# Recognition of a PTS EIIB domain by a nanobody

The target was the PTS EIIB type-2 domain-containing protein from Candidatus Cryosericum terrychapinii.

Target sequence: MGHQYLIYVACGNAAASASLVGSRLSELLKAEKIETRVETMRVVEVAGHVATKRPALVVITAGSVFSREGLPGDLPVMSGLPLMTMVGVGDFIKKVKEALHLGA

Starting nanobody, numbered sequentially like the target: QVQLVESGGGLVQAGGSLRLSCAASESISSFDIVGWFRQAPGPEREFVATINTKGGGIYYRNSVKGRFTISRDNAKNTVYLQMNNMKPEDTAVYYCAAIRIIDPAKGEAEDYWGQGTQVTVSS

A model of the two together, with the target as the first chain:
Amino acid sequence: MGHQYLIYVACGNAAASASLVGSRLSELLKAEKIETRVETMRVVEVAGHVATKRPALVVITAGSVFSREGLPGDLPVMSGLPLMTMVGVGDFIKKVKEALHLGA
Amino acid sequence: QVQLVESGGGLVQAGGSLRLSCAASESISSFDIVGWFRQAPGPEREFVATINTKGGGIYYRNSVKGRFTISRDNAKNTVYLQMNNMKPEDTAVYYCAAIRIIDPAKGEAEDYWGQGTQVTVSS
Repeated sequence: MGHQYLIYVACGNAAASASLVGSRLSELLKAEKIETRVETMRVVEVAGHVATKRPALVVITAGSVFSREGLPGDLPVMSGLPLMTMVGVGDFIKKVKEALHLGA
Repeated sequence: QVQLVESGGGLVQAGGSLRLSCAASESISSFDIVGWFRQAPGPEREFVATINTKGGGIYYRNSVKGRFTISRDNAKNTVYLQMNNMKPEDTAVYYCAAIRIIDPAKGEAEDYWGQGTQVTVSS
């Protein structure tokens, strides 16, 4: 399929974490022939961006400051920690594919 | 405060080599992730190469695998990027960055950046 999935990656004060997670996520999914458009932002910006253009998935690197207030209840949100630590990457990608409705 | 200082950037002909250095004001082991990012004209910085200081894992962006090598010298608090067989597409500002995971349960992190060093690859 030629579909490109929009994914937001959101950080607190650690912009390098969003850049790292976003770049790794894009490459890992591309290796499985899933094309993505990743946009990085701060967690406080997520609701505004979602209201303008809803992504298929939000990945966060600042869980203590992230809030779902104002977000659709069915919008998938996942922690990006596995793509920082590189621990549990297989399970993480499986869950991403489930959130994108692509199946195992 | 944490300081990261890059050096070694410049102009190189395609096929040539450069070595970047990043001197840190504290031990490399005090960070969880250290590495190199780059920004070409465009909106996003992208990772190039990283070291996970715990476990020693080294990870490269696919487009640089086999051409670039990241390494560190803990005694000098320095991270290196050896860039071989360089291509015009490698032209960018290269940034040294370090990430400290503050709370693993909550996924909280802090990051630190150098000021960047320009790398230009001429054809």

All structures and binding effects described here come from prediction, and none was measured.

## The target helix that begins at A15

The first variant combined I99N and D111N in the nanobody's CDR3. I99 had rested against target A16, while D111 had packed against target A14 and A16 and hydrogen-bonded to the backbone of A15 and A16. The pair was predicted to destabilize the complex greatly, and the starting design remained the parent sequence. No reliable binding geometry emerged. The first turn of a helix exposes backbone NH groups that suit a carboxylate, so losing the aspartate's charge may have mattered, although the two mutations could not be judged separately.

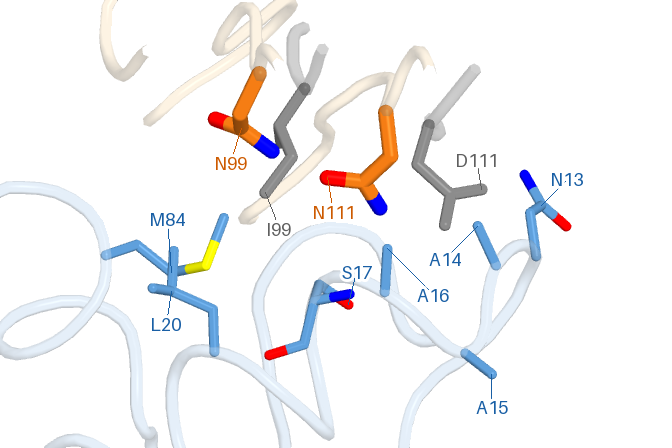
D111N and I99N near target A14, A15 and A16, with old side chains gray, new ones orange and target residues blue. In every panel, a dashed line is a polar contact in that particular model; the text counts only contacts that most of the models share.

D111H altered only the aspartate at the head of that helix. This variant scored far below the parent sequence. Histidine lay against target A16 and S17 without the backbone hydrogen bonds, and binder I33 and N52 also lost contacts. A larger, mostly neutral ring was probably a poor substitute for a compact anion capping the helix.

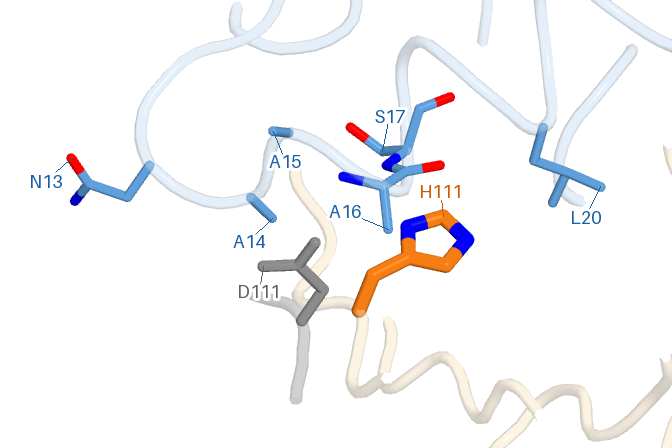
D111H beside target A14, A15, A16 and S17.

I33V in CDR1 came with T50S in CDR2. I33 had packed against target L20 and M84, and T50 had hydrogen-bonded to target R24. The modelled interaction was essentially unchanged, and neither mutation was kept. Valine still reached L20, though not M84, and serine preserved the bond to R24, while binder E44 lost its bond to target T40. Keeping a hydrophobic group and a hydroxyl apparently sufficed.

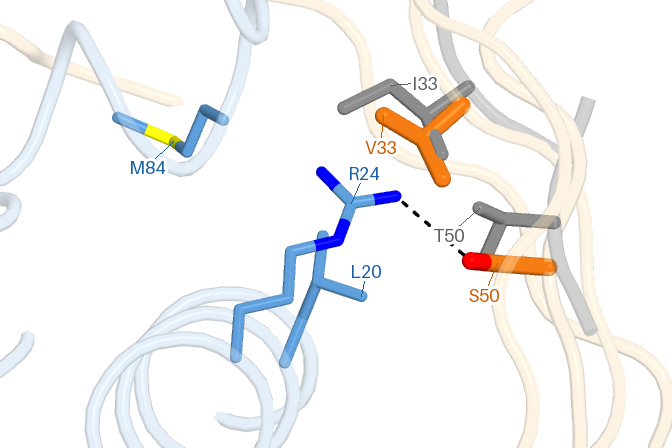
I33V and T50S with target L20, R24 and M84.

The next variant paired D111H with E108K, replacing both the helix-capping aspartate and a glutamate that had hydrogen-bonded to target S64. The modelled interaction became much weaker. Lysine found no lasting partner, and histidine touched target S17 and bonded to the backbone of target A62. Since D111H had been very costly alone, the effect of the charge reversal remained uncertain.

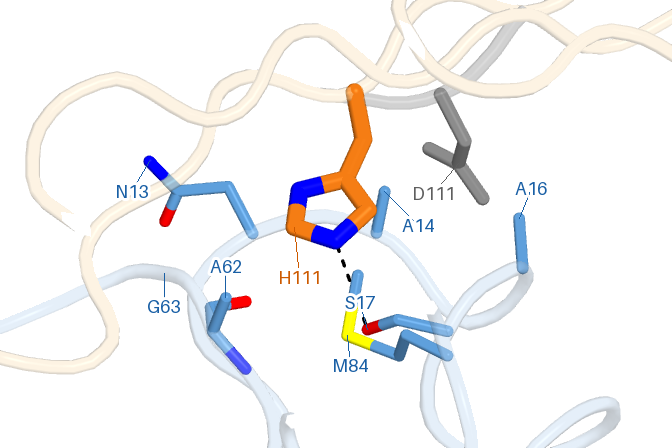
D111H among target A16, S17, A62 and G63.

I99V shortened the binder side chain resting on target A16. It scored below the parent sequence. Valine still touched A16, but farther along CDR3, K106 and E108 lost their hydrogen bonds to target G63 and S64. The full bulk of isoleucine may have helped hold the loop in position.

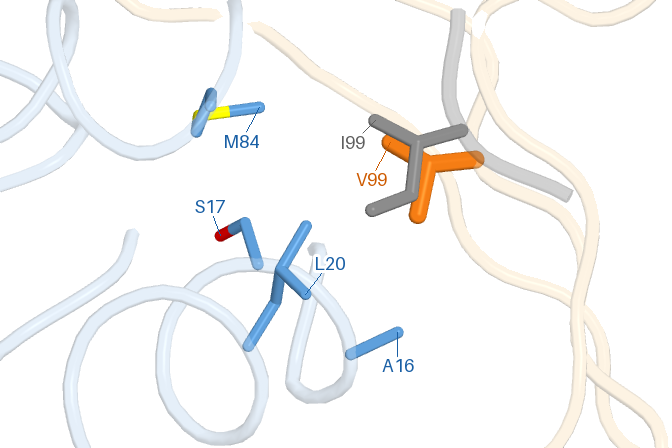
I99V next to target A16, S17 and L20.

D111Y put an aromatic ring in place of the carboxylate bonded to the backbone of target A15 and A16. It was predicted to destabilize the complex, though less severely than histidine. Tyrosine lay against target S17 and M84, while binder I33, N52 and I99 lost contacts. The new packing perhaps made up for part of the missing helix cap.

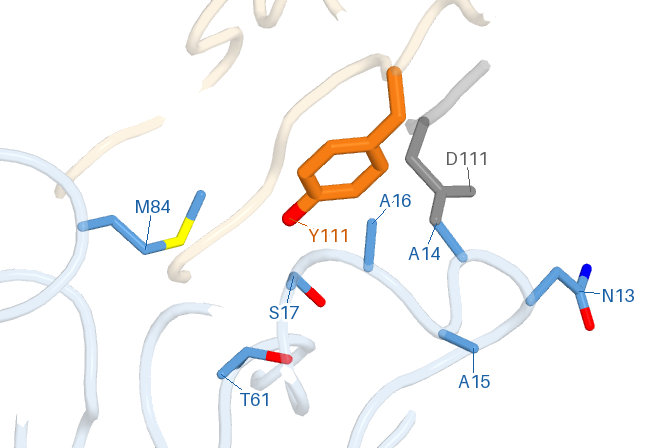
D111Y with target A15, A16, S17 and M84.

## Target M84 and the segment from T61 to S64

I33R and N52H were introduced together. Binder I33 had contacted target L20 and M84, and N52 had hydrogen-bonded to the backbone of target M84 and T85. The variant scored far below the parent sequence and could not be placed on the target with confidence. Arginine may have brought charge into a hydrophobic patch, or histidine may have fitted the backbone poorly.

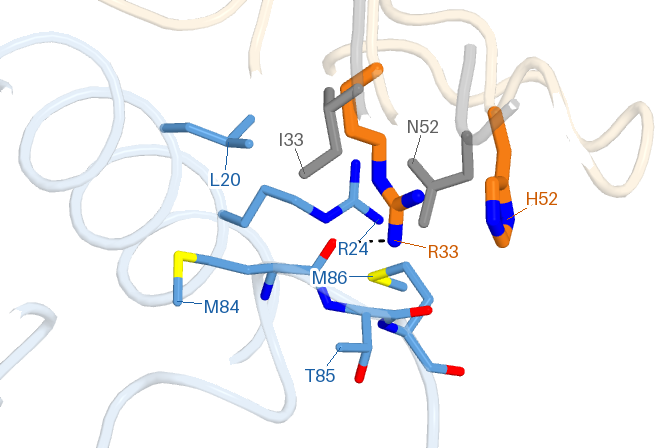
I33R and N52H near target L20, M84 and T85.

G107A and E108D changed neighbouring CDR3 residues. G107 had only grazed target T61, A62, L81 and M84, and E108 had hydrogen-bonded to target S64. Together they were predicted to stabilize the complex, and this variant became the parent sequence. Alanine packed against T61 and L81. Aspartate kept the bond to S64, packed against A62 and S64, and added bonds to the backbone of G63 and S64. The methyl group plausibly filled a small gap while the shorter acid met the backbone more neatly, but their separate contributions were unresolved.

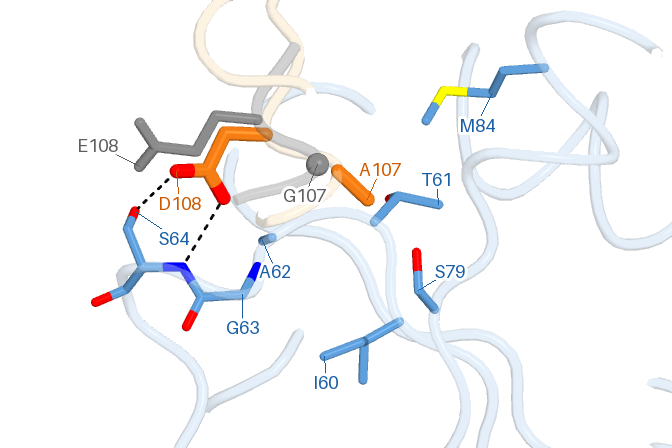
G107A and E108D beside target T61, A62, G63 and S64.

## The two ends of the A15 to E27 stretch

Y59L in CDR2 accompanied D111V. The tyrosine had lain against target R24 and M86, and the aspartate had bonded to the helix backbone at target A15 and A16. The modelled interaction weakened sharply, and no dependable arrangement of the complex was found. Valine's side chain cannot accept hydrogen bonds, which may have been explanation enough, so little could be concluded about Y59.

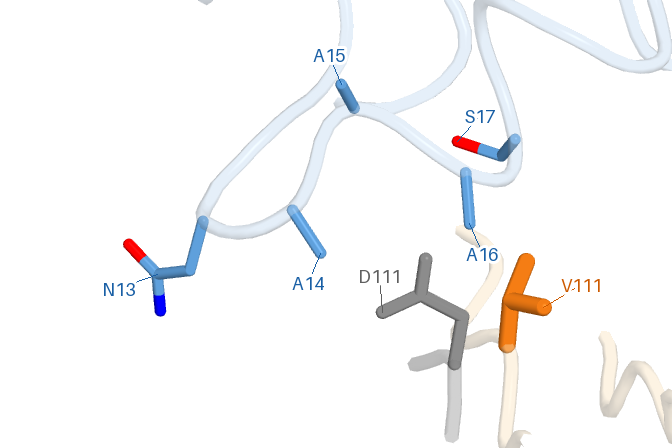
D111V near target A14, A15 and A16.

A109M and D111L replaced an alanine that had brushed target A14, S17, T61 and M84, along with the capping aspartate. A large destabilization of the complex was predicted. Methionine packed against target M84 and leucine against A16, while binder I99 shifted from A16 to M84. Hydrophobic contact apparently could not repay the lost backbone bonds.

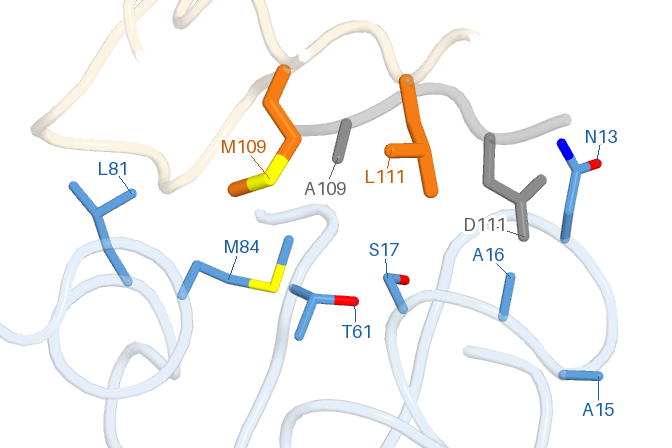
D111L and A109M with target A16, S17 and M84.

D111L was then combined with A107G, removing the helix cap and the methyl group that had met target T61 and L81. This variant also scored far below the parent sequence. Glycine made only glancing contacts, leucine lay against target A16 and S17, and binder I33 and I99 lost their hold on L20 and A16, respectively. The shared loss of aspartate was the likeliest cause, leaving the value of the methyl group open.

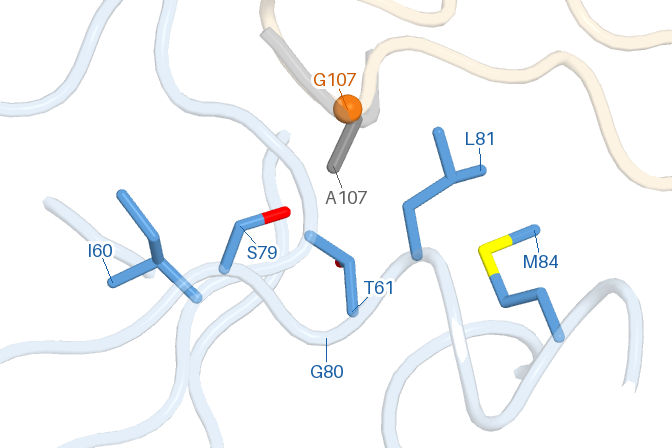
A107G beside target T61, S79 and L81.

## CDR3 between target A16 and G63

I99P replaced the isoleucine on target A16 with proline. The modelled interaction got much weaker. Proline touched A16 and S17, but binder D111 lost its bond to target A15, and K106 and A107 lost packing against target G63 and T61. Proline restricts the backbone and lacks an amide hydrogen, so it may have distorted the base of CDR3.

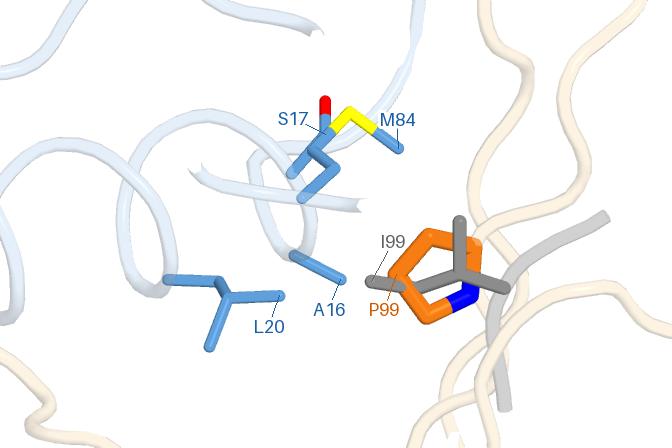
I99P against target A16 and S17.

I99F placed a larger hydrophobic group at the same contact with target A16. It was predicted to destabilize the complex markedly. Phenylalanine reached target A16, S17, L20 and M84, and binder A107 gained a backbone bond to A62, yet binder I33 lost L20 and D108 lost its packing on A62. The ring probably crowded its neighbours. Together with valine and proline, it suggested that this site selected for shape more than for extent of contact.

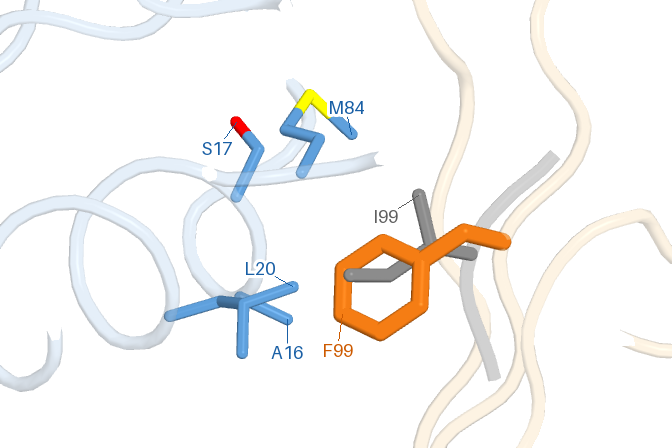
I99F among target A16, S17, L20 and M84.

K106V changed a binder residue that had packed against target G63 and S64 and formed a backbone-to-backbone hydrogen bond with G63. The variant scored above the parent sequence and took its place. Valine kept the same contacts. Elsewhere, binder F47, I99 and P104 gained contacts with target S23, S17 and L81, respectively, while D111 lost its bond to A15. The local contacts did not explain the gain, though a β-branched residue may have steadied the loop.

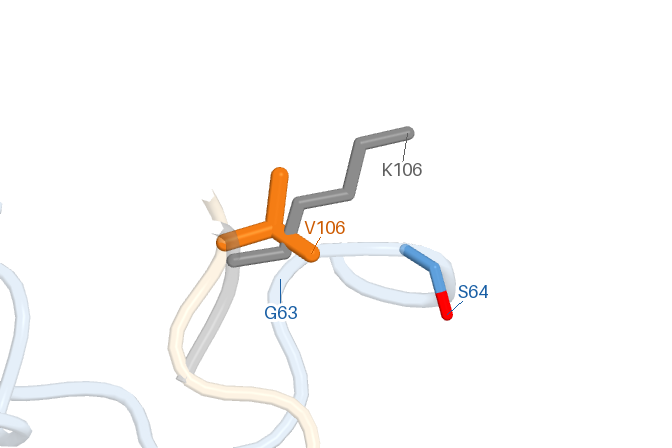
K106V beside target G63 and S64.

## The surface around target S17, L20 and M84

I33Y and T50R enlarged the binder residue packed against target L20 and M84 and the one hydrogen-bonded to target R24. The pair was predicted to be strongly destabilizing, and the complex had no well-defined geometry. An arginine facing R24 would invite repulsion, and tyrosine may have been too bulky, but neither was tested alone.

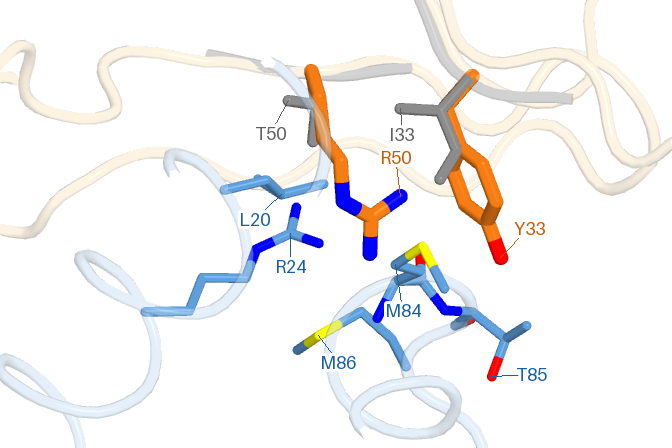
T50R and I33Y near target L20, R24 and M84, with the variant laid onto the earlier design's pose.

G55N in CDR2 came with A109N in CDR3. G55 had made no persistent contact, and A109 had lightly touched target S17, T61 and M84. The modelled interaction got stronger, and both mutations passed into the parent sequence. N109 hydrogen-bonded to S17 and the T61 backbone and packed against M84, whereas N55 only skimmed target V87. Binder R45 gained a backbone bond to target S19 and D111 recovered its bond to A15, although I33, E44 and I99 lost contacts. The new bonds pointed to N109 as the likelier contributor, without isolating it.

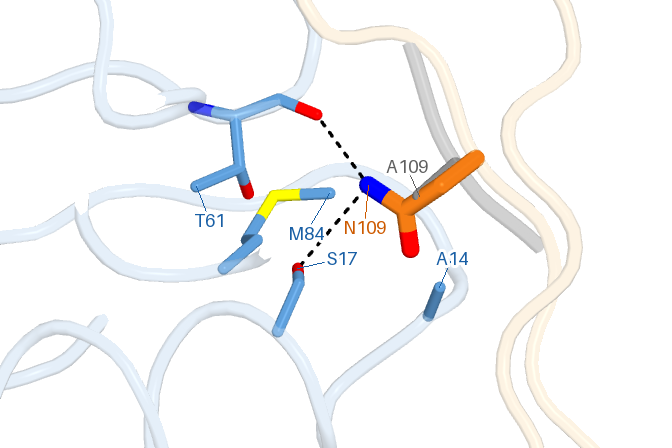
A109N among target S17, T61 and M84.

I99S and D111G cut back the binder side chains that had packed on target A16 and capped its helix. The variant scored far below the parent sequence. Serine was only marginally in contact with target M84, and glycine with N13 and A14, while binder R45 and A107 lost contacts with S19 and L81. Small residues presumably left the helix end without either packing or hydrogen-bond partners.

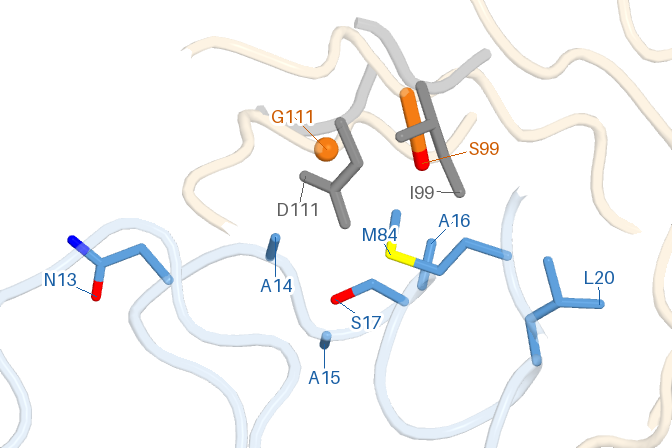
D111G and I99S near target N13, A14, A16 and M84.

## The tip of CDR3 and target L81

P104D and A107P replaced a proline that had grazed target L81 and an alanine packed against T61 and L81. They were predicted to destabilize the complex and were not retained. Neither new residue kept a steady contact. Binder V106 and D108 lost their bonds to the backbone of target G63, and N109 lost its packing on M84. Moving a proline within the loop may have disturbed the conformation that aligned these groups.

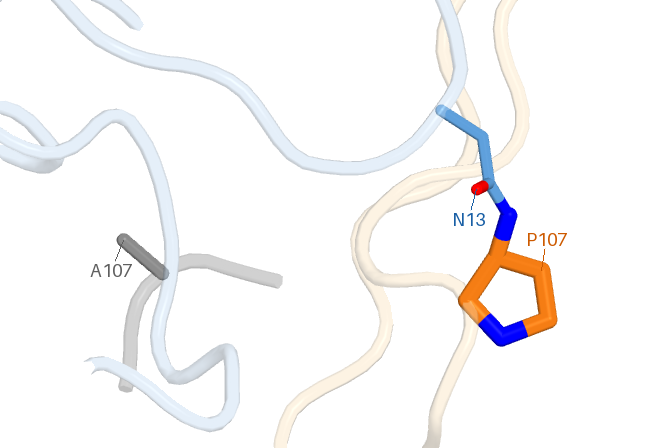
A107P with target N13, with the old binder laid onto the new pose.

## The interface as a whole

The best design carried G55N, K106V, G107A, E108D and A109N. It scored far above the starting nanobody, and its interface was predicted with confidence.

Final sequence: QVQLVESGGGLVQAGGSLRLSCAASESISSFDIVGWFRQAPGPEREFVATINTKNGGIYYRNSVKGRFTISRDNAKNTVYLQMNNMKPEDTAVYYCAAIRIIDPAVADNEDYWGQGTQVTVSS

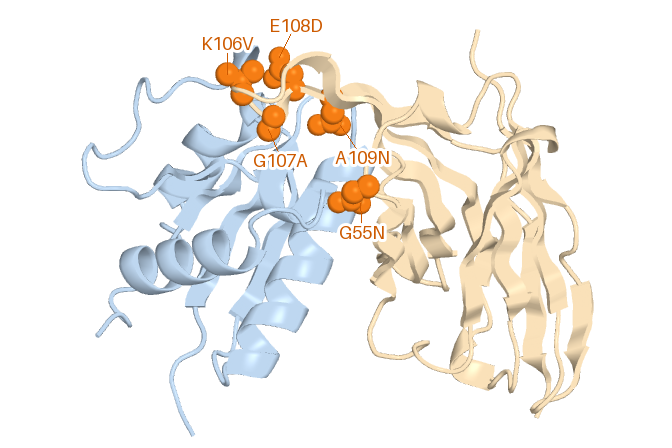
The whole final complex, with the target pale blue, the binder pale orange and side chains that differ from the start as orange spheres.

The predictions favored, above all, an aspartate at binder position 111, facing the backbone of target A15 and A16. Every variant lacking it scored lower, including those with no other mutation. Beside it, position 99 favored isoleucine against A16 over a shorter, cyclic or aromatic side chain.

Along the rest of CDR3, the predictions favored compact residues: valine at 106 with its backbone paired to target G63, alanine at 107 against T61 and L81, aspartate at 108 bonding to G63 and S64, and asparagine at 109 bridging S17 and T61. Of these, only the valine was supported by a single mutation.

Outside CDR3, the modelled interface suited a modest hydrophobic residue at binder position 33, near target M84, and a small hydroxyl-bearing residue at 50, facing R24. Binder N52 bonded to the T85 backbone and Y59 packed against M86. Framework residues F37, F47 and W113, never varied, covered the target helix from A16 to R24, with binder N62 meeting E27. The predictions argued against removing the helix cap or reshaping position 99 and, more tentatively, against bulky or positive residues near L20 and R24 or new prolines in CDR3.